The target is the bacterial UPF0102 protein BWY06_02922.

Target sequence: MKRGRLGEELAAGHLMRAGWTLCARNWRAGRAGEIDIIAWDGDILVFVEVKTASTTRYGHPVTWVDARKQAQLAKLAELFVAQEDPVFSAMRFDVITIDAEKKPPAITHLVDAFRPDAAGRAG

Starting nanobody, numbered sequentially along its chain: QVQLQESGGGLVMTGGSLRLSCAVSGRTFNLAAVAWFRQAPGKEREFVSGMLWDGGTTYSADSVKDRFTISRDKTKNTVYLQMNSLKPEDTAVYYCAAAKTYHPRTPFGPSHFDYWGQGTQVTVSS

This is the structural model for those sequences.
Amino acid sequence: MKRGRLGEELAAGHLMRAGWTLCARNWRAGRAGEIDIIAWDGDILVFVEVKTASTTRYGHPVTWVDARKQAQLAKLAELFVAQEDPVFSAMRFDVITIDAEKKPPAITHLVDAFRPDAAGRAG
Amino acid sequence: QVQLQESGGGLVMTGGSLRLSCAVSGRTFNLAAVAWFRQAPGKEREFVSGMLWDGGTTYSADSVKDRFTISRDKTKNTVYLQMNSLKPEDTAVYYCAAAKTYHPRTPFGPSHFDYWGQGTQVTVSS
């Protein structure tokens, strides 16, 4: 398993231990990109970005997602809803970071990490 | 791409048992669910039993709930359907199917399944 796949497996395990149900993994919308994990927190549809990096790199918090990535994720979420027509009460974007340099790997889960302007807010 | 291949079908007496197998190959890492469906002649395809790919949670249609058990061997990427106390009404072609997304309100609707096997015939005689 590649290093990125290990981080995603650890994140998926974390979510399942929290009682979440996985909806999809590595969901791709052609050239628009890929969502690492889509999961159900009860009736809330959660789009999860998984980062496998050390803490405090280049002065940014490890959970930080830049505006370009936020916009990409928001567009991908919109495409997912259009294609799969899921039934949900709300949508949310989370970030999970995996510090693989630690033993055991450290998992940080930032709930509701960002809220995009146009795409995911009203369902 | 995911490929599914069923085996283990055949002729069995009423009250007997049979174990179906579904070999799952290809890009299985992003599967969300796997299930067995069946179709009798002249009838619509119906859900039999299913499970989450990554979890142990299983679901079964009421008509088979106490008789059929779905399971998975992760080391062989093989999904099983143990069928006990078979009845003539269980006669059908049994299909294995896999889905890339899981929808809890309609968890095992056939339209949610992306990949299908060719089917294996099960015939239950009196």

All structures and binding effects described here were computed, and none was measured experimentally.

## Round 1: Thr101Glu

Thr101Glu, in the nanobody's CDR3, gave a large predicted loss. The threonine had packed against target Glu84 and hydrogen-bonded to it, whereas the variant could not be placed reliably on the target. A longer, negatively charged side chain beside Glu84 probably introduced repulsion and crowding. The starting design remained the current lead.

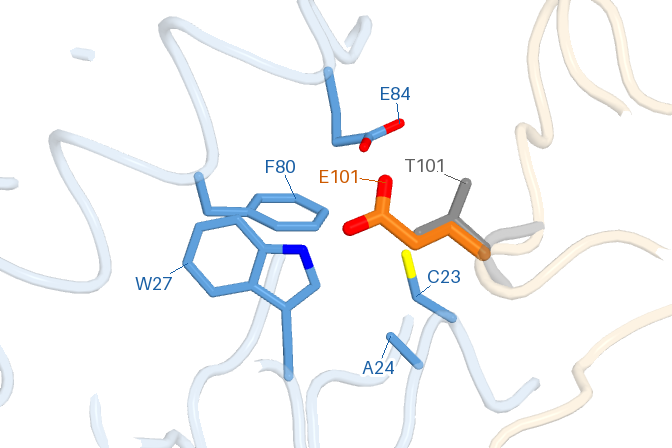
Thr101Glu laid onto the earlier pose near target Phe80 and Glu84, with the old side chain in gray, the new one in orange and target residues in blue. The close-ups each come from a single predicted structure, whose polar contacts are dashed; the description keeps to bonds found in a majority of the models.

## Round 2: Lys100Arg

Lys100Arg in CDR3 was predicted to strengthen binding. The lysine had only grazed target Cys23 and Ala24, and arginine added similarly light contacts with target Trp27 and Gln83. Its broad guanidinium group may have reached more surface while keeping the positive charge, although such faint contacts offered only a partial explanation. This variant became the current lead.

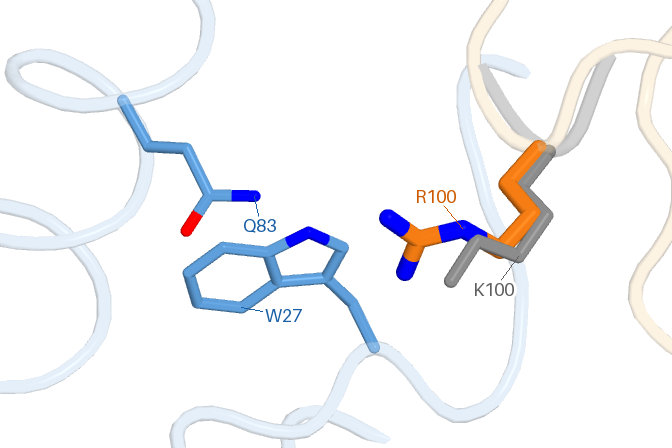
Lys100Arg with target Trp27 and Gln83.

## Round 3: Pro104Tyr

The Pro104Tyr variant was expected to be a much weaker binder. The CDR3 proline had rested against target Trp40, and with tyrosine no dependable binding arrangement emerged. Proline both stacks well on aromatic rings and restrains the backbone, so the replacement may have disturbed the packing, the loop's shape or both. Pro104 was retained.

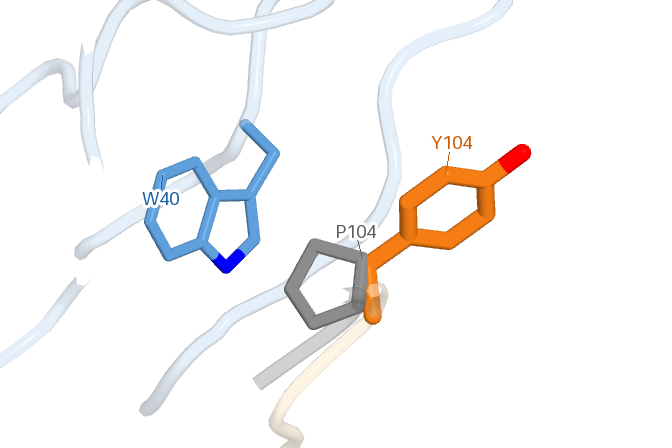
Pro104Tyr laid onto the earlier pose beside target Trp40.

## Round 4: Thr101Val

Thr101Val produced a predicted gain. Valine kept the threonine's packing against target Phe80 and Glu84 but gave up the hydrogen bond to Glu84. The two side chains are nearly identical in shape, which suggested that a nonpolar group beside Phe80 was worth more than that bond. Elsewhere, nanobody Asp54 in CDR2 now lay near the like-charged target Glu9. Val101 joined Arg100 in the current lead.

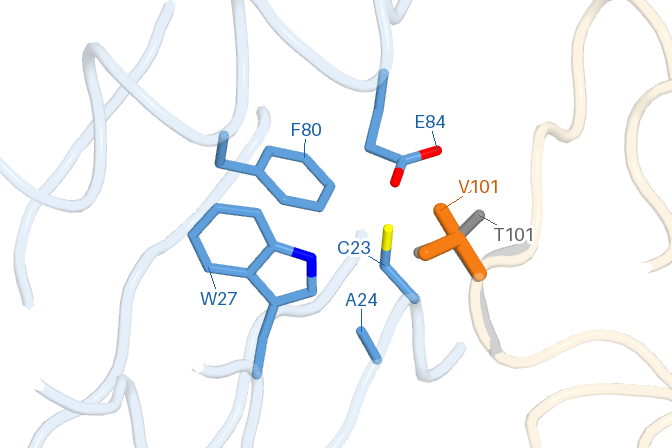
Thr101Val among target Cys23, Ala24, Trp27, Phe80 and Glu84.

## Round 5: Val101Ser+Pro104Ile+Arg105Ser

Together, Val101Ser+Pro104Ile+Arg105Ser were predicted to be strongly deleterious. The three original CDR3 residues had packed against the target: Val101 on Phe80 and Glu84, Pro104 on Trp40, and Arg105 on Val87. The variant's position on the target was uncertain. Two shortened side chains and the loss of proline's rigidity could all have contributed, and no single replacement could be blamed. None was kept.

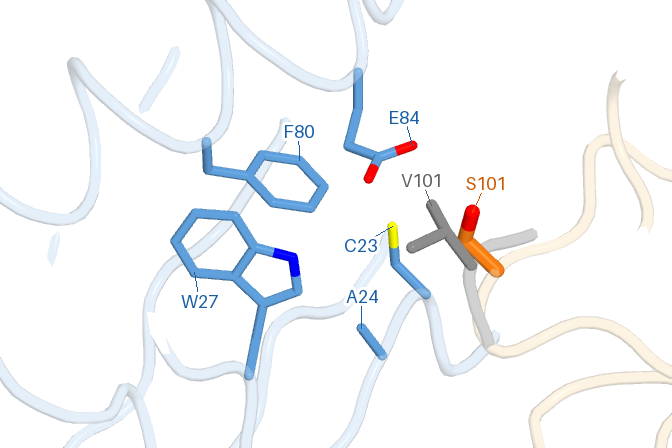
Val101Ser laid onto the earlier pose among target Cys23, Ala24, Trp27, Phe80 and Glu84.

## Round 6: Arg100Asp

Arg100Asp was expected to hurt binding. Both side chains merely brushed target Cys23 and Ala24, so direct contacts did not explain the difference. Reversing the charge may have been unfavorable for a loop that bound beside acidic target residues such as Glu84. The current lead kept Arg100.

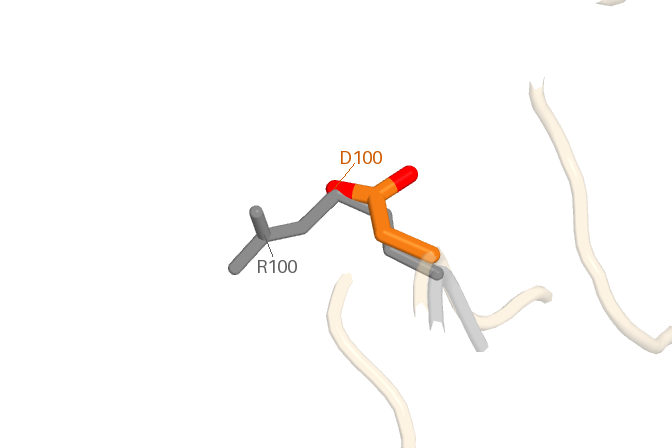
Arg100Asp, with no target residue close enough to be drawn.

## Round 7: Val101Phe

A large predicted loss followed Val101Phe. Valine had fitted against target Phe80 and Glu84, but the phenylalanine variant yielded no trustworthy complex. Since both residues are hydrophobic, the likely problem was a ring too large for the available space. Val101 stayed in place.

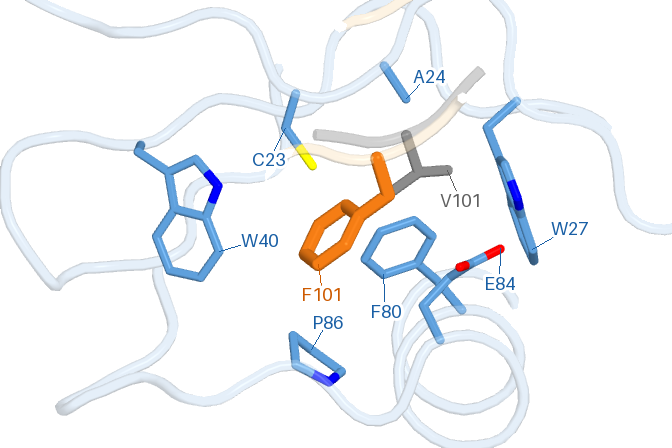
Val101Phe with surrounding target residues, including Trp27, Trp40, Phe80 and Glu84.

## Round 8: Gly55Ser+Gly109Pro+His112Arg

The combination Gly55Ser+Gly109Pro+His112Arg was predicted to be beneficial. In CDR3, His112 had made no lasting contact, whereas Arg112 donated a hydrogen bond to the backbone of target Glu84. Position 109 in the same loop had no stable target contact with either residue, though proline may have stiffened the loop. In CDR2, Ser55 skimmed target Met16 as glycine had. The new bond was the most visible change, but this round could not apportion the credit. All three replacements entered the current lead.

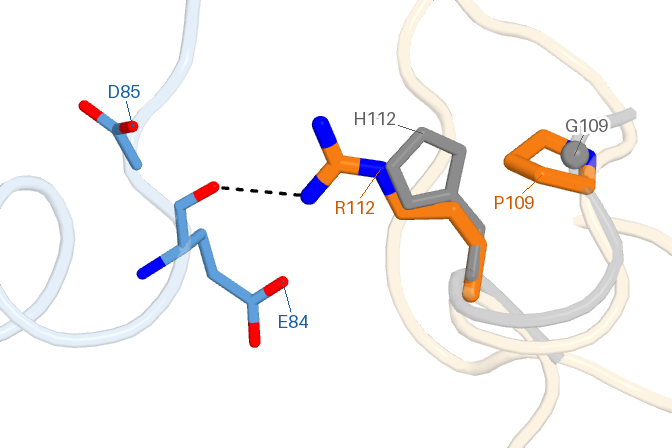
His112Arg and Gly109Pro, shown with target Glu84 and Asp85.

## Round 9: Tyr102Leu

Tyr102Leu was predicted to weaken binding greatly. The CDR3 tyrosine had packed on target Thr21, while its backbone hydrogen-bonded to the backbone of target Cys23 and to target Trp40. Leucine preserved both bonds but packed on Cys23 instead of Thr21. The backbone bonds were apparently insufficient without the reach and flat surface of the aromatic side chain. The replacement was discarded.

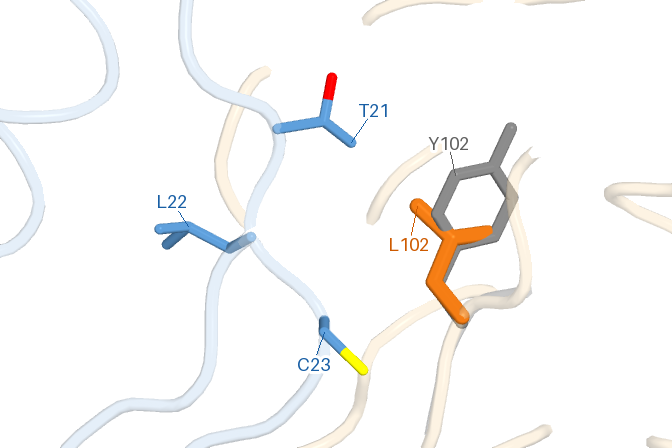
Tyr102Leu beside target Thr21, Leu22 and Cys23.

## Round 10: Phe29Lys

Phe29Lys in CDR1 was predicted to be roughly neutral. Phenylalanine had packed on target Arg5 and Asn26. Lysine still lay against Arg5 and formed a salt bridge with target Glu9, but it lost the Asn26 packing and brought a positive charge close to that of Arg5. These effects plausibly canceled, and the current lead kept Phe29.

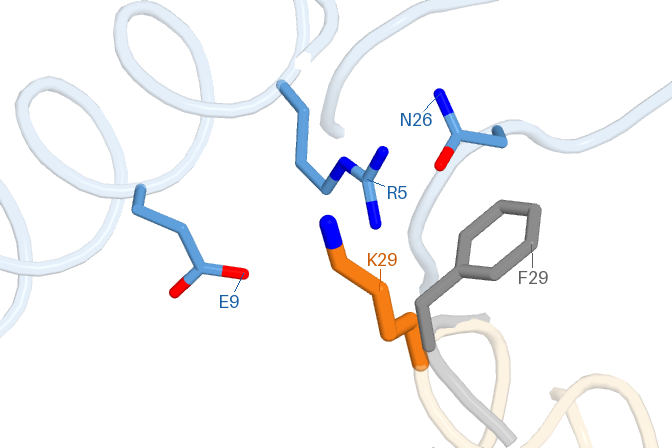
Phe29Lys with target Arg5, Glu9 and Asn26.

## Round 11: Val101Phe

Val101Phe, now made in the lead from round 8, was again expected to hurt binding severely. Where valine had packed on target Phe80 and Glu84, phenylalanine left the complex without a well-defined arrangement. The intervening replacements had apparently made no room for the ring, and valine was retained.

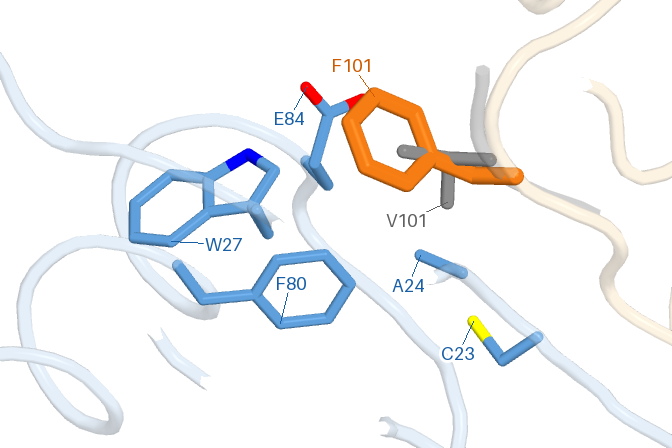
Val101Phe near target Cys23, Ala24, Trp27, Phe80 and Glu84.

## Round 12: Asn30Tyr+Leu52Ser+Arg105Lys

Asn30Tyr+Leu52Ser+Arg105Lys gave a predicted loss. In CDR1, Tyr30 packed on target Asn26, where asparagine had only grazed target Arg25 and Asn26. In CDR2, position 52 stayed in marginal contact with target Thr21. Lys105 preserved the salt bridge that Arg105 made with target Asp43 but lost its packing on target Val87. Nanobody Asp54 also no longer lay near target Glu9. The lost packing may have outweighed the other changes, but it was not tested alone. The current lead was unchanged.

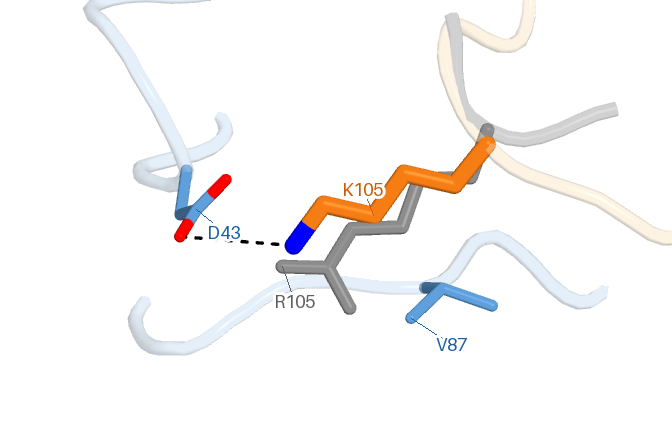
Arg105Lys with target Asp43 and Val87.

## Round 13: Tyr102Ile

With Tyr102Ile, the nanobody was expected to be a far weaker binder. Like leucine, isoleucine maintained the backbone hydrogen bonds to target Cys23 and Trp40 and exchanged packing on Thr21 for packing on Cys23. The agreement between two aliphatic residues suggested that hydrophobicity alone could not stand in for tyrosine, which was kept.

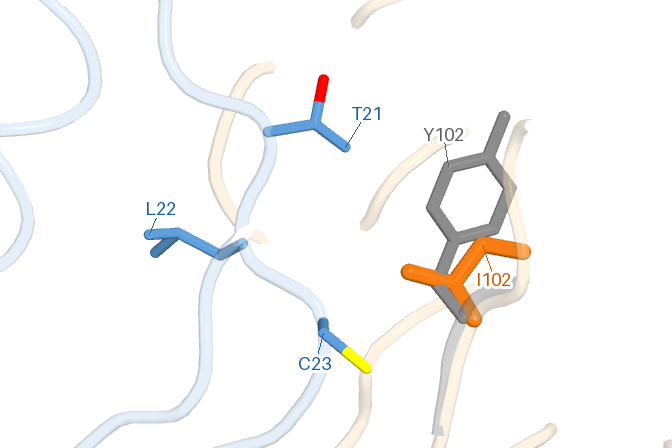
Tyr102Ile beside target Thr21, Leu22 and Cys23.

## Round 14: Phe29Leu+Ala32Thr+Ser55Pro

The set Phe29Leu+Ala32Thr+Ser55Pro was predicted to be deleterious. In CDR1, Leu29 kept the packing on target Arg5 but not on Asn26, and Thr32 added a faint contact with target Ala24 to the existing one with Cys23. Pro55 pressed more closely on target Met16 than serine had, while neighboring nanobody Asp54 lost its packing on target Leu22 and its proximity to Glu9. Proline may have reshaped CDR2, but the three effects could not be separated. None was carried forward.

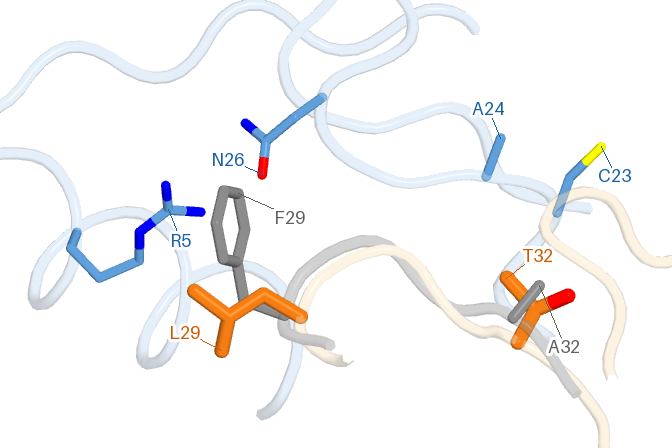
Phe29Leu and Ala32Thr with target Arg5, Cys23, Ala24 and Asn26.

## Round 15: Arg112Leu

Arg112Leu was predicted to weaken binding. Leucine could not reproduce arginine's hydrogen bond to the backbone of target Glu84 and made no persistent target contact. A new bond from nanobody Asn30 to the backbone of target Arg25 did not appear to compensate. This single replacement supported a contribution from Arg112 in round 8, and arginine remained in the current lead.

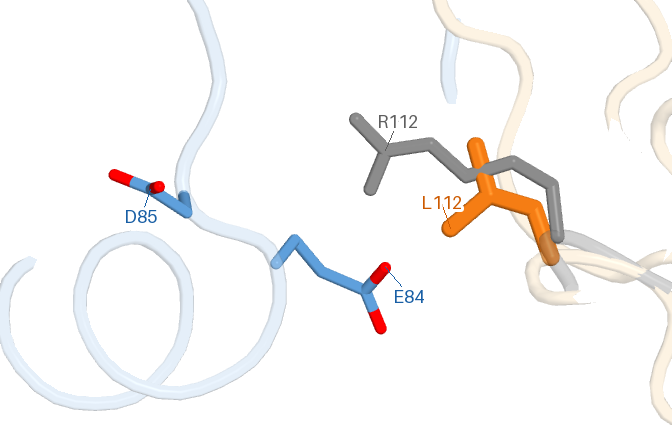
Arg112Leu with target Glu84 and Asp85.

## Round 16: Val101Trp

Val101Trp resulted in a large predicted loss. Valine's fit against target Phe80 and Glu84 gave way to a complex that could not be modeled with certainty. As with phenylalanine, the aromatic side chain was probably too bulky for the site. It was not adopted.

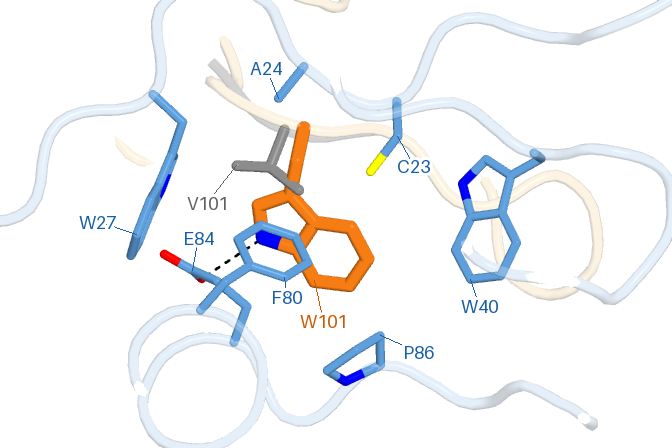
Val101Trp with surrounding target residues, including Trp27, Trp40, Phe80 and Glu84.

## Round 17: His103Ser

The His103Ser variant was expected to be a weaker binder. The CDR3 histidine had hydrogen-bonded to target Glu84 and packed against both Glu84 and Pro86, whereas serine only brushed target Trp40. Although serine can also donate a hydrogen bond, it was presumably too short to reach Glu84 or cover Pro86. His103 was retained.

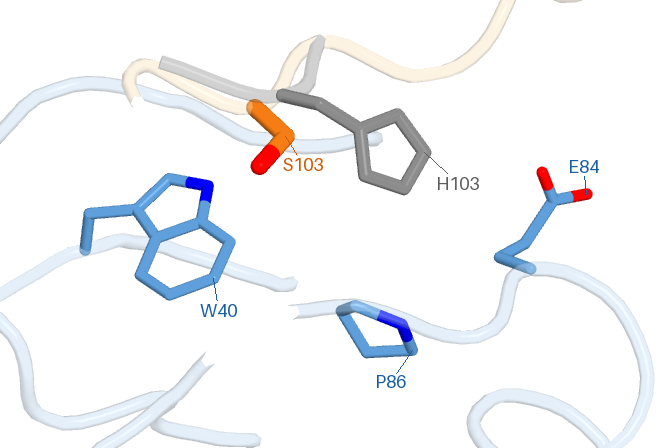
His103Ser with target Trp40, Glu84 and Pro86.

## Final design and target preferences

The best design was the lead from round 8, carrying Gly55Ser+Lys100Arg+Thr101Val+Gly109Pro+His112Arg. It was expected to be a much stronger binder than the starting nanobody, and its interface was modeled with confidence.

Final sequence: QVQLQESGGGLVMTGGSLRLSCAVSGRTFNLAAVAWFRQAPGKEREFVSGMLWDSGTTYSADSVKDRFTISRDKTKNTVYLQMNSLKPEDTAVYYCAAARVYHPRTPFPPSRFDYWGQGTQVTVSS

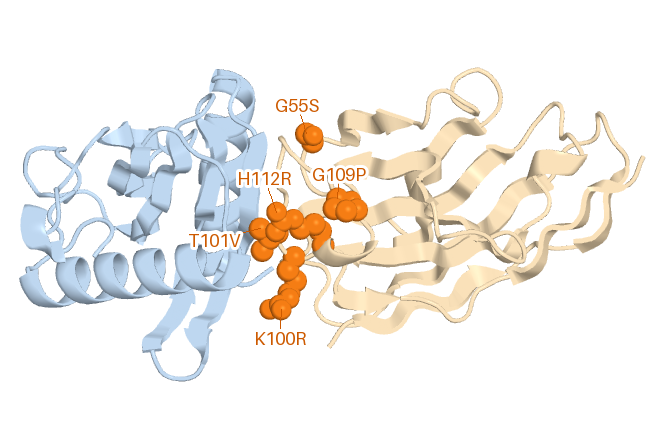
The final complex, with the target in pale blue, the nanobody in pale orange and side chains that differ from the start as orange spheres.

The predictions favored an interface centered on nanobody residues 101 to 105. Position 101 called for a compact, nonpolar side chain against target Phe80 and Glu84, with valine preferred to threonine. Tyr102 supplied packing on target Thr21 along with backbone bonds to Cys23 and Trp40. His103 combined a hydrogen bond to target Glu84 with packing on Pro86, and Pro104 rested on target Trp40. Arg105 engaged target Asp43 and Val87, although it was never varied alone.

Around this core, the predictions favored arginine at nanobody positions 100 and 112, the latter reaching the target's Glu84 backbone. Nanobody Asp54, never replaced, formed a salt bridge with target Arg25 and packed on Met16 and Leu22. Position 29, against target Arg5, accepted phenylalanine or lysine about equally. The predictions argued against acidic residues at nanobody positions 100 and 101, aromatic bulk at 101 and 104, aliphatic substitutes at 102 and 112, and a short side chain at 103.